The starting design is an antibody Fv that lies across the large ribosomal subunit protein uL23, with both of its chains in contact.

Target sequence: MDKCSNDSRIKDGMLDHYAIIKFPLTTVSAMKEIEDNNTLVFIVDVKANKHQIKQAVKKLYDIDVAKGNTLIRPDGEKKAYVRLAPDYDALDVANKIGII

Starting design: VH: QVQLQQSDAELVKPGASVKISCKASGYTFLLAHMHWAKQKPEQGLEWIGYIVPNYGETKYNEKFKGKATLTADKSSSTAYMQLNSLTSEDSAVYFCKRGNNGHWGQGTTLTVSS VL: DIQMTQSPASLSVSVGETVTITCRASENVRRFLAWYQQKQGKSPQLLVYAASRLADGVPSRFSGSGSGTQYSLKINSLQSEDFGSYYCQHAYSLPSTFGGGTRLEIK

Modelled complex:
Amino acid sequence: MDKCSNDSRIKDGMLDHYAIIKFPLTTVSAMKEIEDNNTLVFIVDVKANKHQIKQAVKKLYDIDVAKGNTLIRPDGEKKAYVRLAPDYDALDVANKIGII
Amino acid sequence: QVQLQQSDAELVKPGASVKISCKASGYTFLLAHMHWAKQKPEQGLEWIGYIVPNYGETKYNEKFKGKATLTADKSSSTAYMQLNSLTSEDSAVYFCKRGNNGHWGQGTTLTVSS
Amino acid sequence: DIQMTQSPASLSVSVGETVTITCRASENVRRFLAWYQQKQGKSPQLLVYAASRLADGVPSRFSGSGSGTQYSLKINSLQSEDFGSYYCQHAYSLPSTFGGGTRLEIK
């Protein structure tokens, strides 16, 4: 993660990737993303940007991320679609890290 | 290496409550869902629910809502399942498991006996 | 809820034989199906995930196949250590459910 900033989402001085990545989703639509799009779906800190999300996933799960897209759900939670680099298979990663 | 160490077997009276522990090591406790399952010889395996240790988010099999309560203690990397209002139908082996298809604890035998 | 119907319930076979165990799901579970082996008195151990992918350390005589609603676990050239119980489980939707199990006994 980059040098410390005034961003309130980075608490306790060091980058707190656990504050950025809340938990993976296991809904039917999230499961389809794993299989169809090589993509893991997370609920993330609403203030996190795509770069922070990609870095957090890379650091926490020790995987390479190709793309991270986000949206805000009607309930105010931020959902992140994290497509893995081609050398990583989301089904294998999900199994290894306990999503499935 | 992932290890899930569950608490010892319990013998309890009907109507009581029990709290089964599952201490995790060998992986980052906060990042994986902790699932729980029940096994009876005649009824096989049933999925109870999971907890997300980082945020305390839980999901339950409807069959176990009100029966089971899942919690986690981040500081000790320990997940807990409390079972309430015990009856003989609750006698089983209970497992914690890392993720839905992951590594299983050794199991905790619960015997509910009058 | 998606129901998993596993067959056979039990099977007596000899070392060296080939065994096939099946699971039928009441709804499409795509590739989110796992197989477990359980020795008596022990916890289940993952054999196959994502319908056909072997877990680490699982011998190549085990294979999983299937999609949609029909899945199979095959054990080629059965070994003495393969006796025990086998379960399928889907992880596609909540609640996750297990097949009723198959007890594999030595003949």
């Amino acid at each position: 993660m980059d040098k410390c900033s005034n961003d309130s989402r980075i608490k306790d001085g060091m980058l707190d990737h656990y504050a950025i990545i809340k938990f993976p989703l296991t809904t039917v639509s999230a499961m389809k993303e794993i299989e169809d799009n090589n993509t893991l779906v997370f609920i993330v800190d609403v203030k996190a940007n795509k770069h922070q999300i990609k870095q957090a996933v890379k650091k926490l799960y020790d995987i390479d991320v190709a793309k991270g897209n986000t949206l805000i759900r009607p309930d105010g939670e931020k959902k992140a679609y994290v497509r893995l680099a081609p050398d990583y298979d989301a089904l294998d990663v999900a199994n290894k890290i306990g999503i499935i | 290496q992932v290890q899930l160490q569950q608490s010892d077997a319990e013998l309890v009276k009907p109507g009581a409550s029990v709290k089964i522990s599952c201490k995790a090591s060998g992986y980052t406790f906060l990042l994986a869902h902790m699932h729980w399952a029940k096994q009876k010889p005649e009824q096989g395996l049933e999925w109870i629910g999971y907890i997300v240790p980082n945020y305390g988010e839980t999901k339950y099999n409807e069959k176990f809502k009100g029966k089971a309560t899942l919690t986690a203690d981040k500081s000790s990397s320990t997940a807990y399942m409390q079972l309430n209002s015990l009856t003989s139908e609750d006698s089983a082996v209970y497992f914690c498991k890392r993720g839905n298809n992951g590594h299983w604890g050794q199991g905790t035998t619960l015997t509910v006996s009058s | 809820d998606i129901q998993m119907t596993q067959s056979p319930a039990s099977l007596s076979v000899s070392v060296g034989e080939t065994v096939t165990i099946t699971c039928r799901a009441s709804e499409n579970v795509r590739r989110f199906l796992a197989w477990y082996q359980q020795k008596q008195g022990k916890s289940p151990q993952l054999l196959v995930y994502a319908a056909s992918r072997l877990a680490d350390g699982v011998p190549s005589r085990f294979s999983g196949s299937g999609s949609g609603t029909q899945y199979s676990l095959k054990i080629n050239s059965l070994q003495s250590e393969d006796f025990g119980s086998y379960y399928c489980q889907h992880a596609y939707s909540l609640p996750s459910t297990f097949g009723g199990g198959t007890r594999l006994e030595i003949k």

Numbering is sequential along each chain. Every structure here is a prediction, and every effect on binding is a computed judgment of the modelled interface, with nothing measured.

The heavy chain's first two loops cover the target from Tyr18 to Thr26, while its third loop hydrogen-bonds to the backbone of the target's C-terminal tail, which ends at Ile100. The light chain rests on two target helices, one carrying Met31, Glu35 and Asp36, the other Leu91 and Asp92.

The first round combines heavy-chain Leu30Arg with light-chain Ala50Met. The leucine lies against target Tyr18, the alanine against target Leu91. The pair is predicted to be strongly deleterious, and the start remains the running best. The arginine adds a hydrogen bond to Tyr18 and the methionine reaches target Ile100, but light-chain Arg53 loses its salt bridge to target Asp92. The bulkier methionine may be crowding its neighbors.

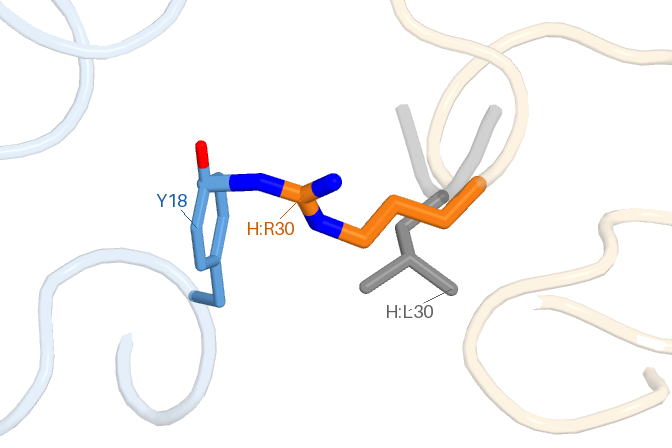
Heavy-chain Leu30Arg beside target Tyr18, with the old side chain gray, the new one orange and target residues blue. Dashes in these pictures mark polar contacts in a single prediction; only those that persist from model to model count as bonds in the text.

Round two tries heavy-chain Leu30Tyr and Leu31Asn with light-chain Tyr92Phe. Both leucines touch target Tyr18, the second also Leu60 and Tyr61, while the tyrosine meets target Val28. The set is predicted to be neutral and is dropped. The new tyrosine hydrogen-bonds to Tyr18 and the phenylalanine extends to target Met31 and Lys32, but the asparagine only grazes the surface, so gains and losses may cancel.

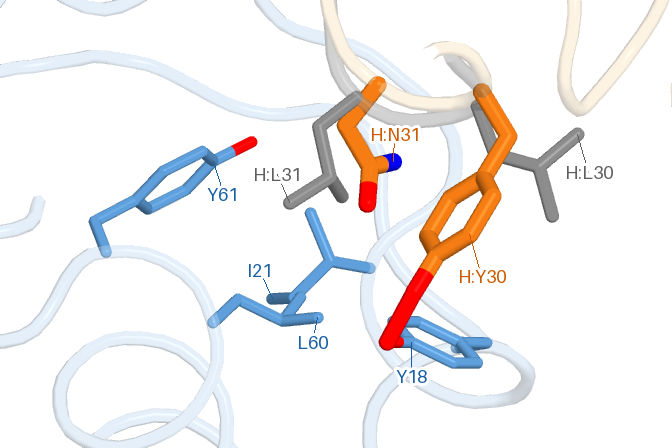
Heavy-chain Leu30Tyr and Leu31Asn with target Tyr18, Ile21, Leu60 and Tyr61.

Next come heavy-chain Tyr50Phe, removing a hydroxyl bonded to target Thr26, and light-chain Arg53Tyr, removing salt bridges to target Asp89 and Asp92. The score is essentially unchanged, and neither is kept. The phenylalanine rests on Thr26, while the tyrosine lies against both aspartates and hydrogen-bonds to Asp89, perhaps compensating for the lost charge.

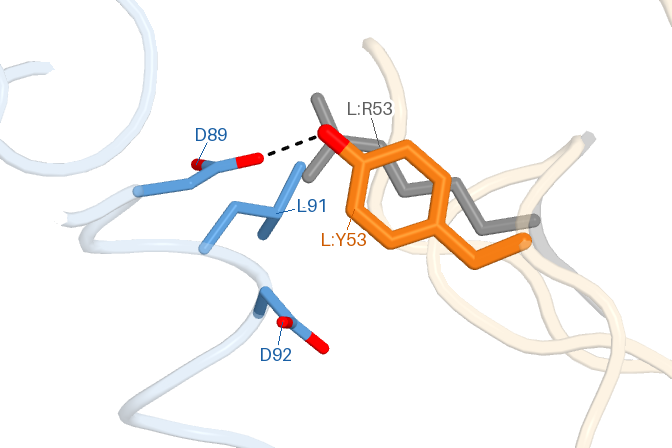
Light-chain Arg53Tyr with target Asp89, Leu91 and Asp92.

Round four brings heavy-chain Asn100Ser with light-chain Arg31Lys and Phe32Pro. The asparagine holds target Ile100, the arginine pairs with target Glu35, and the phenylalanine sits among target Met31, Ile34, Glu35, Leu91 and Ile100. This design is inferior by the score. Serine preserves the asparagine's contacts, but lysine loses the salt bridge and proline reaches only Met31. Emptying that largely hydrophobic hollow is a likely cost.

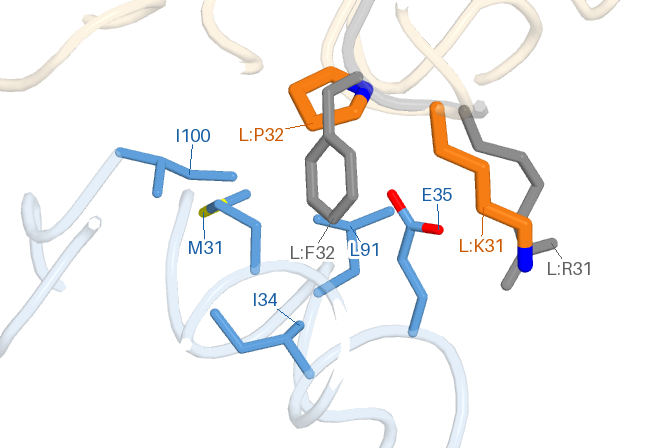
Light-chain Phe32Pro and Arg31Lys with target Met31, Ile34, Glu35, Leu91 and Ile100.

In round five, heavy-chain Glu57Phe, at a position touching target Phe23, accompanies light-chain Tyr92Phe, beside target Val28. The combination is predicted to be beneficial and becomes the running best. Heavy-chain Phe57 stays on Phe23, and light-chain Phe92 again spreads over target Val28, Met31 and Lys32. Both put nonpolar rings on nonpolar surface, which plausibly helps, though the credit cannot be divided.

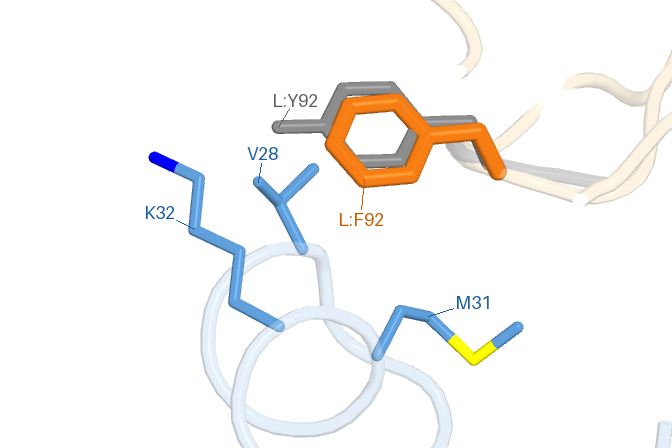
Light-chain Tyr92Phe with target Val28, Met31 and Lys32.

Round six tests light-chain Phe32Tyr alone, adding a hydroxyl to the ring in the hollow between target Met31 and Leu91. By the score it is far inferior. The tyrosine hydrogen-bonds to the target backbone at Met31 and Glu35, yet no longer packs against Ile34 or Ile100. The hollow seems to fit phenylalanine too closely to accept even this small polar addition.

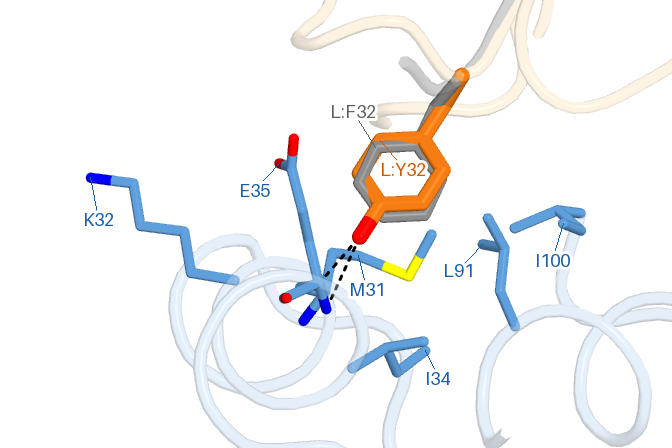
Light-chain Phe32Tyr among target Met31, Ile34, Glu35, Leu91 and Ile100.

Heavy-chain His33Pro follows, also alone. In the running best, the histidine touches target Pro24 and Ile99 and makes a backbone hydrogen bond with Gly98. The replacement is superior by the score and is carried forward. Proline keeps only Pro24, but heavy-chain Leu31, Val52 and Asn101 gain packing on target Ile21, Pro24 and Ile100, respectively. A compact, rigid residue may let the surrounding loops settle closer.

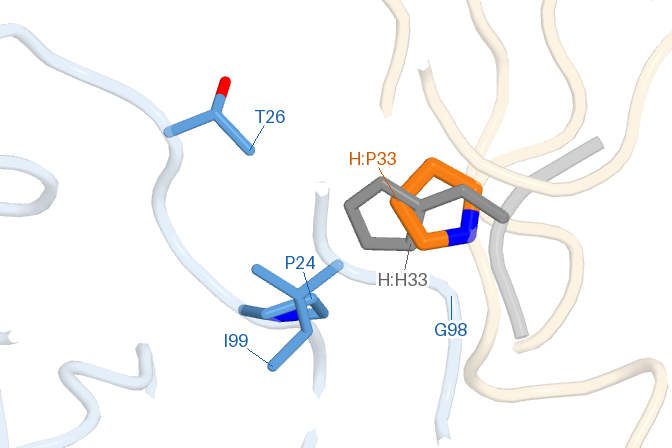
Heavy-chain His33Pro with target Pro24, Thr26, Gly98 and Ile99.

Round eight makes two light-chain replacements, Phe32Asp and Tyr49Asn. The phenylalanine now contacts target Met31, Glu35 and Leu91, and the framework tyrosine hydrogen-bonds to target Asp92 and leans on Asn95. The predicted effect is severely deleterious. The complex cannot be placed reliably, so there are no new contacts to read. Losing two rings and putting an acid near Glu35 could both contribute.

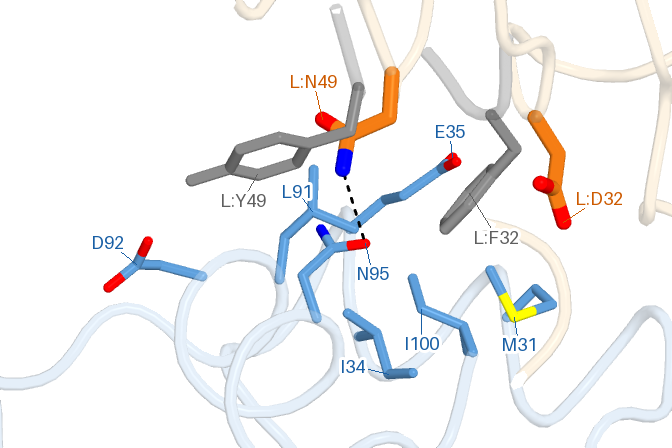
Light-chain Phe32Asp and Tyr49Asn with target Met31, Glu35, Leu91, Asp92 and Asn95.

Round nine joins heavy-chain Val52Leu to light-chain Arg30Lys and Arg31Ser. The valine covers target Phe23 and Pro24, the first arginine bridges to target Glu35 and Asp36, and the second lies on Glu35. The result is markedly inferior by the score. Lysine retains both salt bridges, but serine scarcely reaches Glu35. Leucine loses Pro24, as does heavy-chain Pro33, suggesting that the longer side chain disturbs a snug fit.

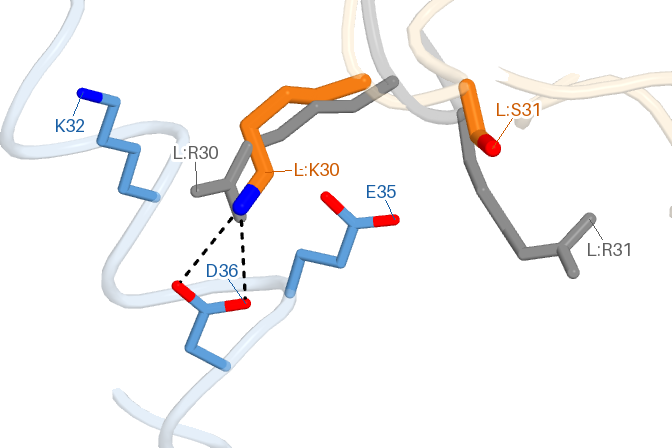
Light-chain Arg30Lys and Arg31Ser with target Lys32, Glu35 and Asp36.

The tenth round replaces two rings, through heavy-chain Tyr55Lys and light-chain Phe92Asp. The tyrosine lies along target Lys22, the phenylalanine over target Val28, Met31 and Lys32. Together they are predicted to be deleterious. The new lysine still touches Lys22, bringing like charges together, and the aspartate merely brushes Val28 and Met31. Either mismatch could account for the decline.

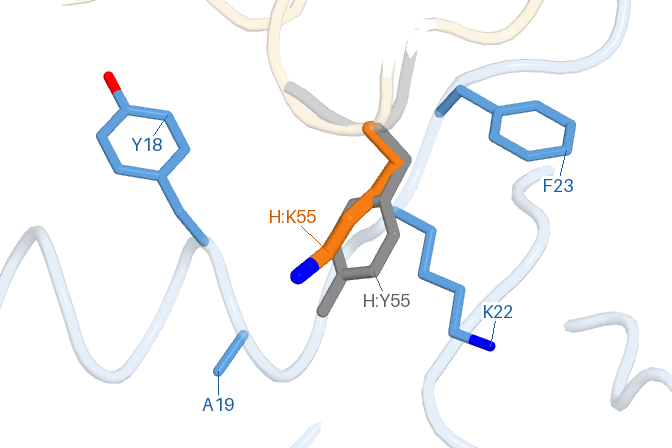
Heavy-chain Tyr55Lys with target Tyr18, Ala19, Lys22 and Phe23.

Round eleven makes the single replacement light-chain Phe32Lys, where the ring meets target Met31, Glu35 and Leu91. It proves far inferior by the score. Lysine touches Met31 and forms a salt bridge with Glu35, but loses Leu91. Light-chain Arg30 and Arg31 both lose packing on Glu35, and Arg30 loses its bridge to target Asp36. The new charge apparently competes with them while leaving the hollow poorly filled.

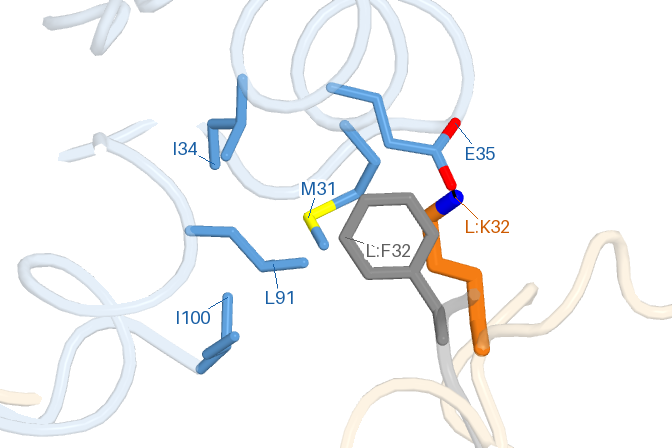
Light-chain Phe32Lys with target Met31, Ile34, Glu35, Leu91 and Ile100.

Round twelve makes three heavy-chain replacements: Thr28Ser, the reversion Phe57Glu, and Asn100Ser. The old residues touch target Tyr18, Phe23 and Ile100, respectively. This set is predicted to be beneficial and becomes the running best. Heavy-chain Ser28 hydrogen-bonds to Tyr18 and Asn54 gains packing there, although Leu31 leaves target Leu60 and Tyr61. The other two replacements preserve their contacts. A better fit around Tyr18 is one possible reason, and the ring at heavy-chain position 57 appears dispensable.

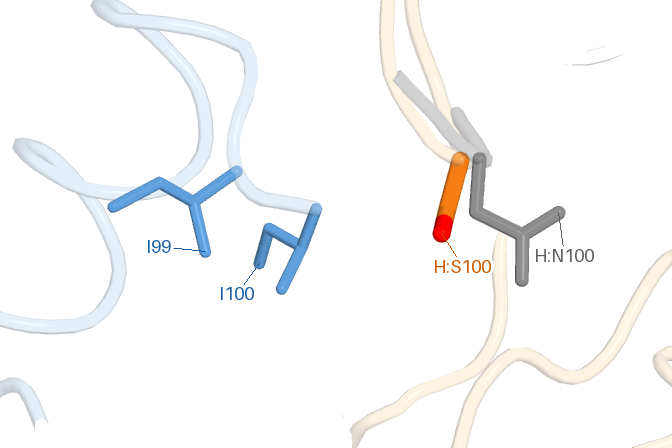
Heavy-chain Asn100Ser with target Ile99 and Ile100.

Round thirteen tries heavy-chain Ser28Thr, Pro33Arg and Gly102Glu. The serine bonds to target Tyr18, the proline rests on target Pro24, and the glycine just skims target Ile100. The design is inferior by the score. Arginine makes hydrogen bonds to the target backbone at Pro24, Leu25 and Ile99, but heavy-chain Asn101 loses its hold on Ile100, perhaps displaced by the added bulk. Threonine gives up the Tyr18 hydrogen bond, and glutamate finds no stable partner.

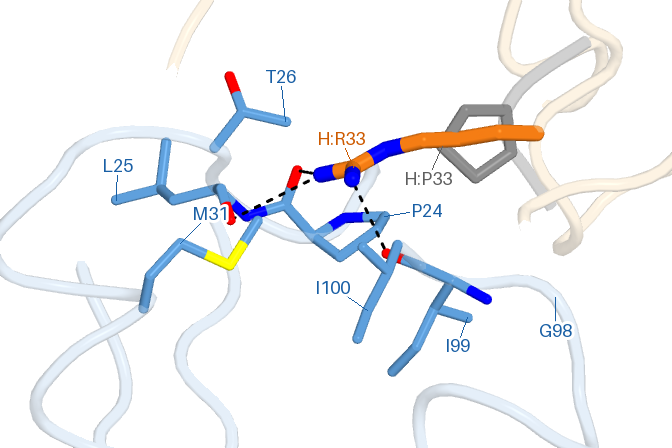
Heavy-chain Pro33Arg with target Pro24, Leu25, Thr26, Gly98, Ile99 and Ile100.

In round fourteen, heavy-chain Ala32Val is paired with light-chain Arg30Trp. The alanine touches target Gly98, and the arginine bridges to target Glu35 and Asp36 while sitting close to Lys32. The prediction is strongly deleterious. Tryptophan contacts only Lys32, relieving a like-charge pairing at the price of both salt bridges. Valine shifts to target Ile97, and heavy-chain Ser100 loses its backbone bond to target Ile100. Both sites probably suffer.

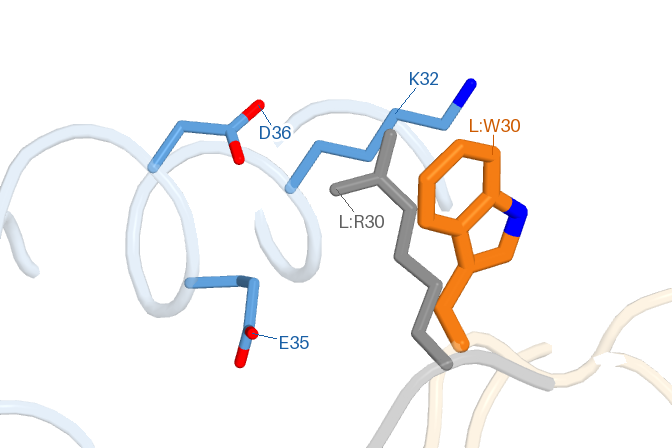
Light-chain Arg30Trp with target Lys32, Glu35 and Asp36.

Round fifteen tests heavy-chain Ser28Asn, replacing the side chain hydrogen-bonded to target Tyr18. It is predicted to be neutral, so serine stays. Asparagine keeps the bond and adds some packing, suggesting that either small polar residue can serve.

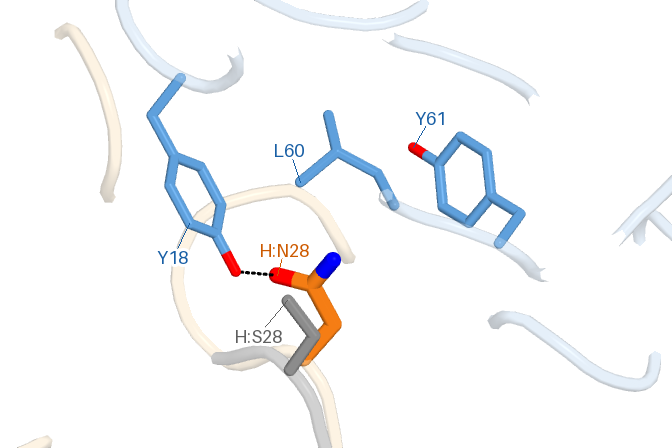
Heavy-chain Ser28Asn with target Tyr18, Leu60 and Tyr61.

Round sixteen combines heavy-chain Gly99Arg with light-chain Phe32Trp and Arg53Thr. The glycine lightly touches target Gly98 and Ile100, the phenylalanine fills its hollow, and the arginine pairs with target Asp89 and Asp92. By the score the result is much inferior. Tryptophan keeps the ring's contacts and hydrogen-bonds to target Glu35, but threonine makes no lasting contact and the new arginine only grazes Ile100. Lost salt bridges and crowding near the target's tail are plausible causes, so tryptophan's own effect is unresolved.

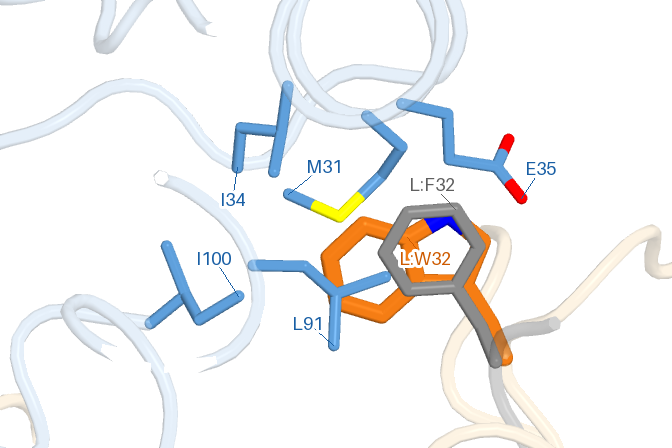
Light-chain Phe32Trp with target Met31, Ile34, Glu35, Leu91 and Ile100.

The best design overall is the one from round twelve, carrying heavy-chain Thr28Ser, His33Pro and Asn100Ser with light-chain Tyr92Phe. It is far superior to the start by the score, and its interface is modelled with confidence.

Final design: VH: QVQLQQSDAELVKPGASVKISCKASGYSFLLAPMHWAKQKPEQGLEWIGYIVPNYGETKYNEKFKGKATLTADKSSSTAYMQLNSLTSEDSAVYFCKRGSNGHWGQGTTLTVSS VL: DIQMTQSPASLSVSVGETVTITCRASENVRRFLAWYQQKQGKSPQLLVYAASRLADGVPSRFSGSGSGTQYSLKINSLQSEDFGSYYCQHAFSLPSTFGGGTRLEIK

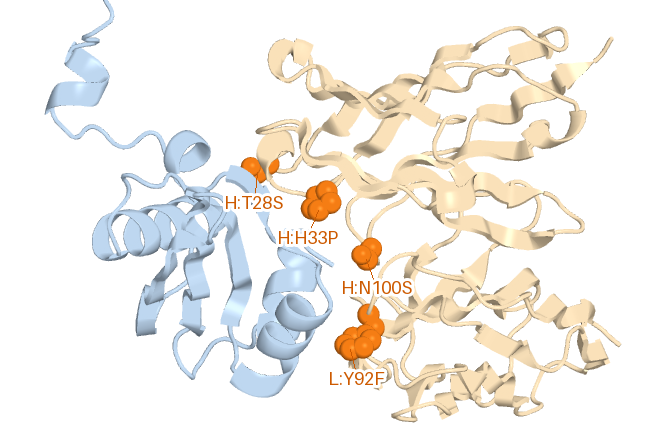
The final complex, with the target pale blue, the binder pale orange and side chains differing from the start as orange spheres.

On the light chain, the predictions most clearly favor phenylalanine at position 32, in the target hollow formed by Met31, Ile34, Glu35, Leu91 and Ile100. Tyrosine and lysine there are each predicted to be strongly deleterious despite new polar bonds. The favored designs also keep positive charges at light-chain 30 and 31 facing target Glu35 and Asp36, arginine at 53 facing target Asp89 and Asp92, where tyrosine may also serve, and a nonpolar ring at 92 over target Val28 and Met31. That evidence is softer, because it comes from combined replacements.

On the heavy chain, the predictions favor compact residues: proline at 33 and valine at 52 against target Pro24, serine or asparagine at 28 bonding to target Tyr18, and a third loop whose positions 100 and 101 keep their backbone bonds to target Ile100. They argue against bulk near the target's tail, charges on its nonpolar patches, and trading close packing for extra hydrogen bonds.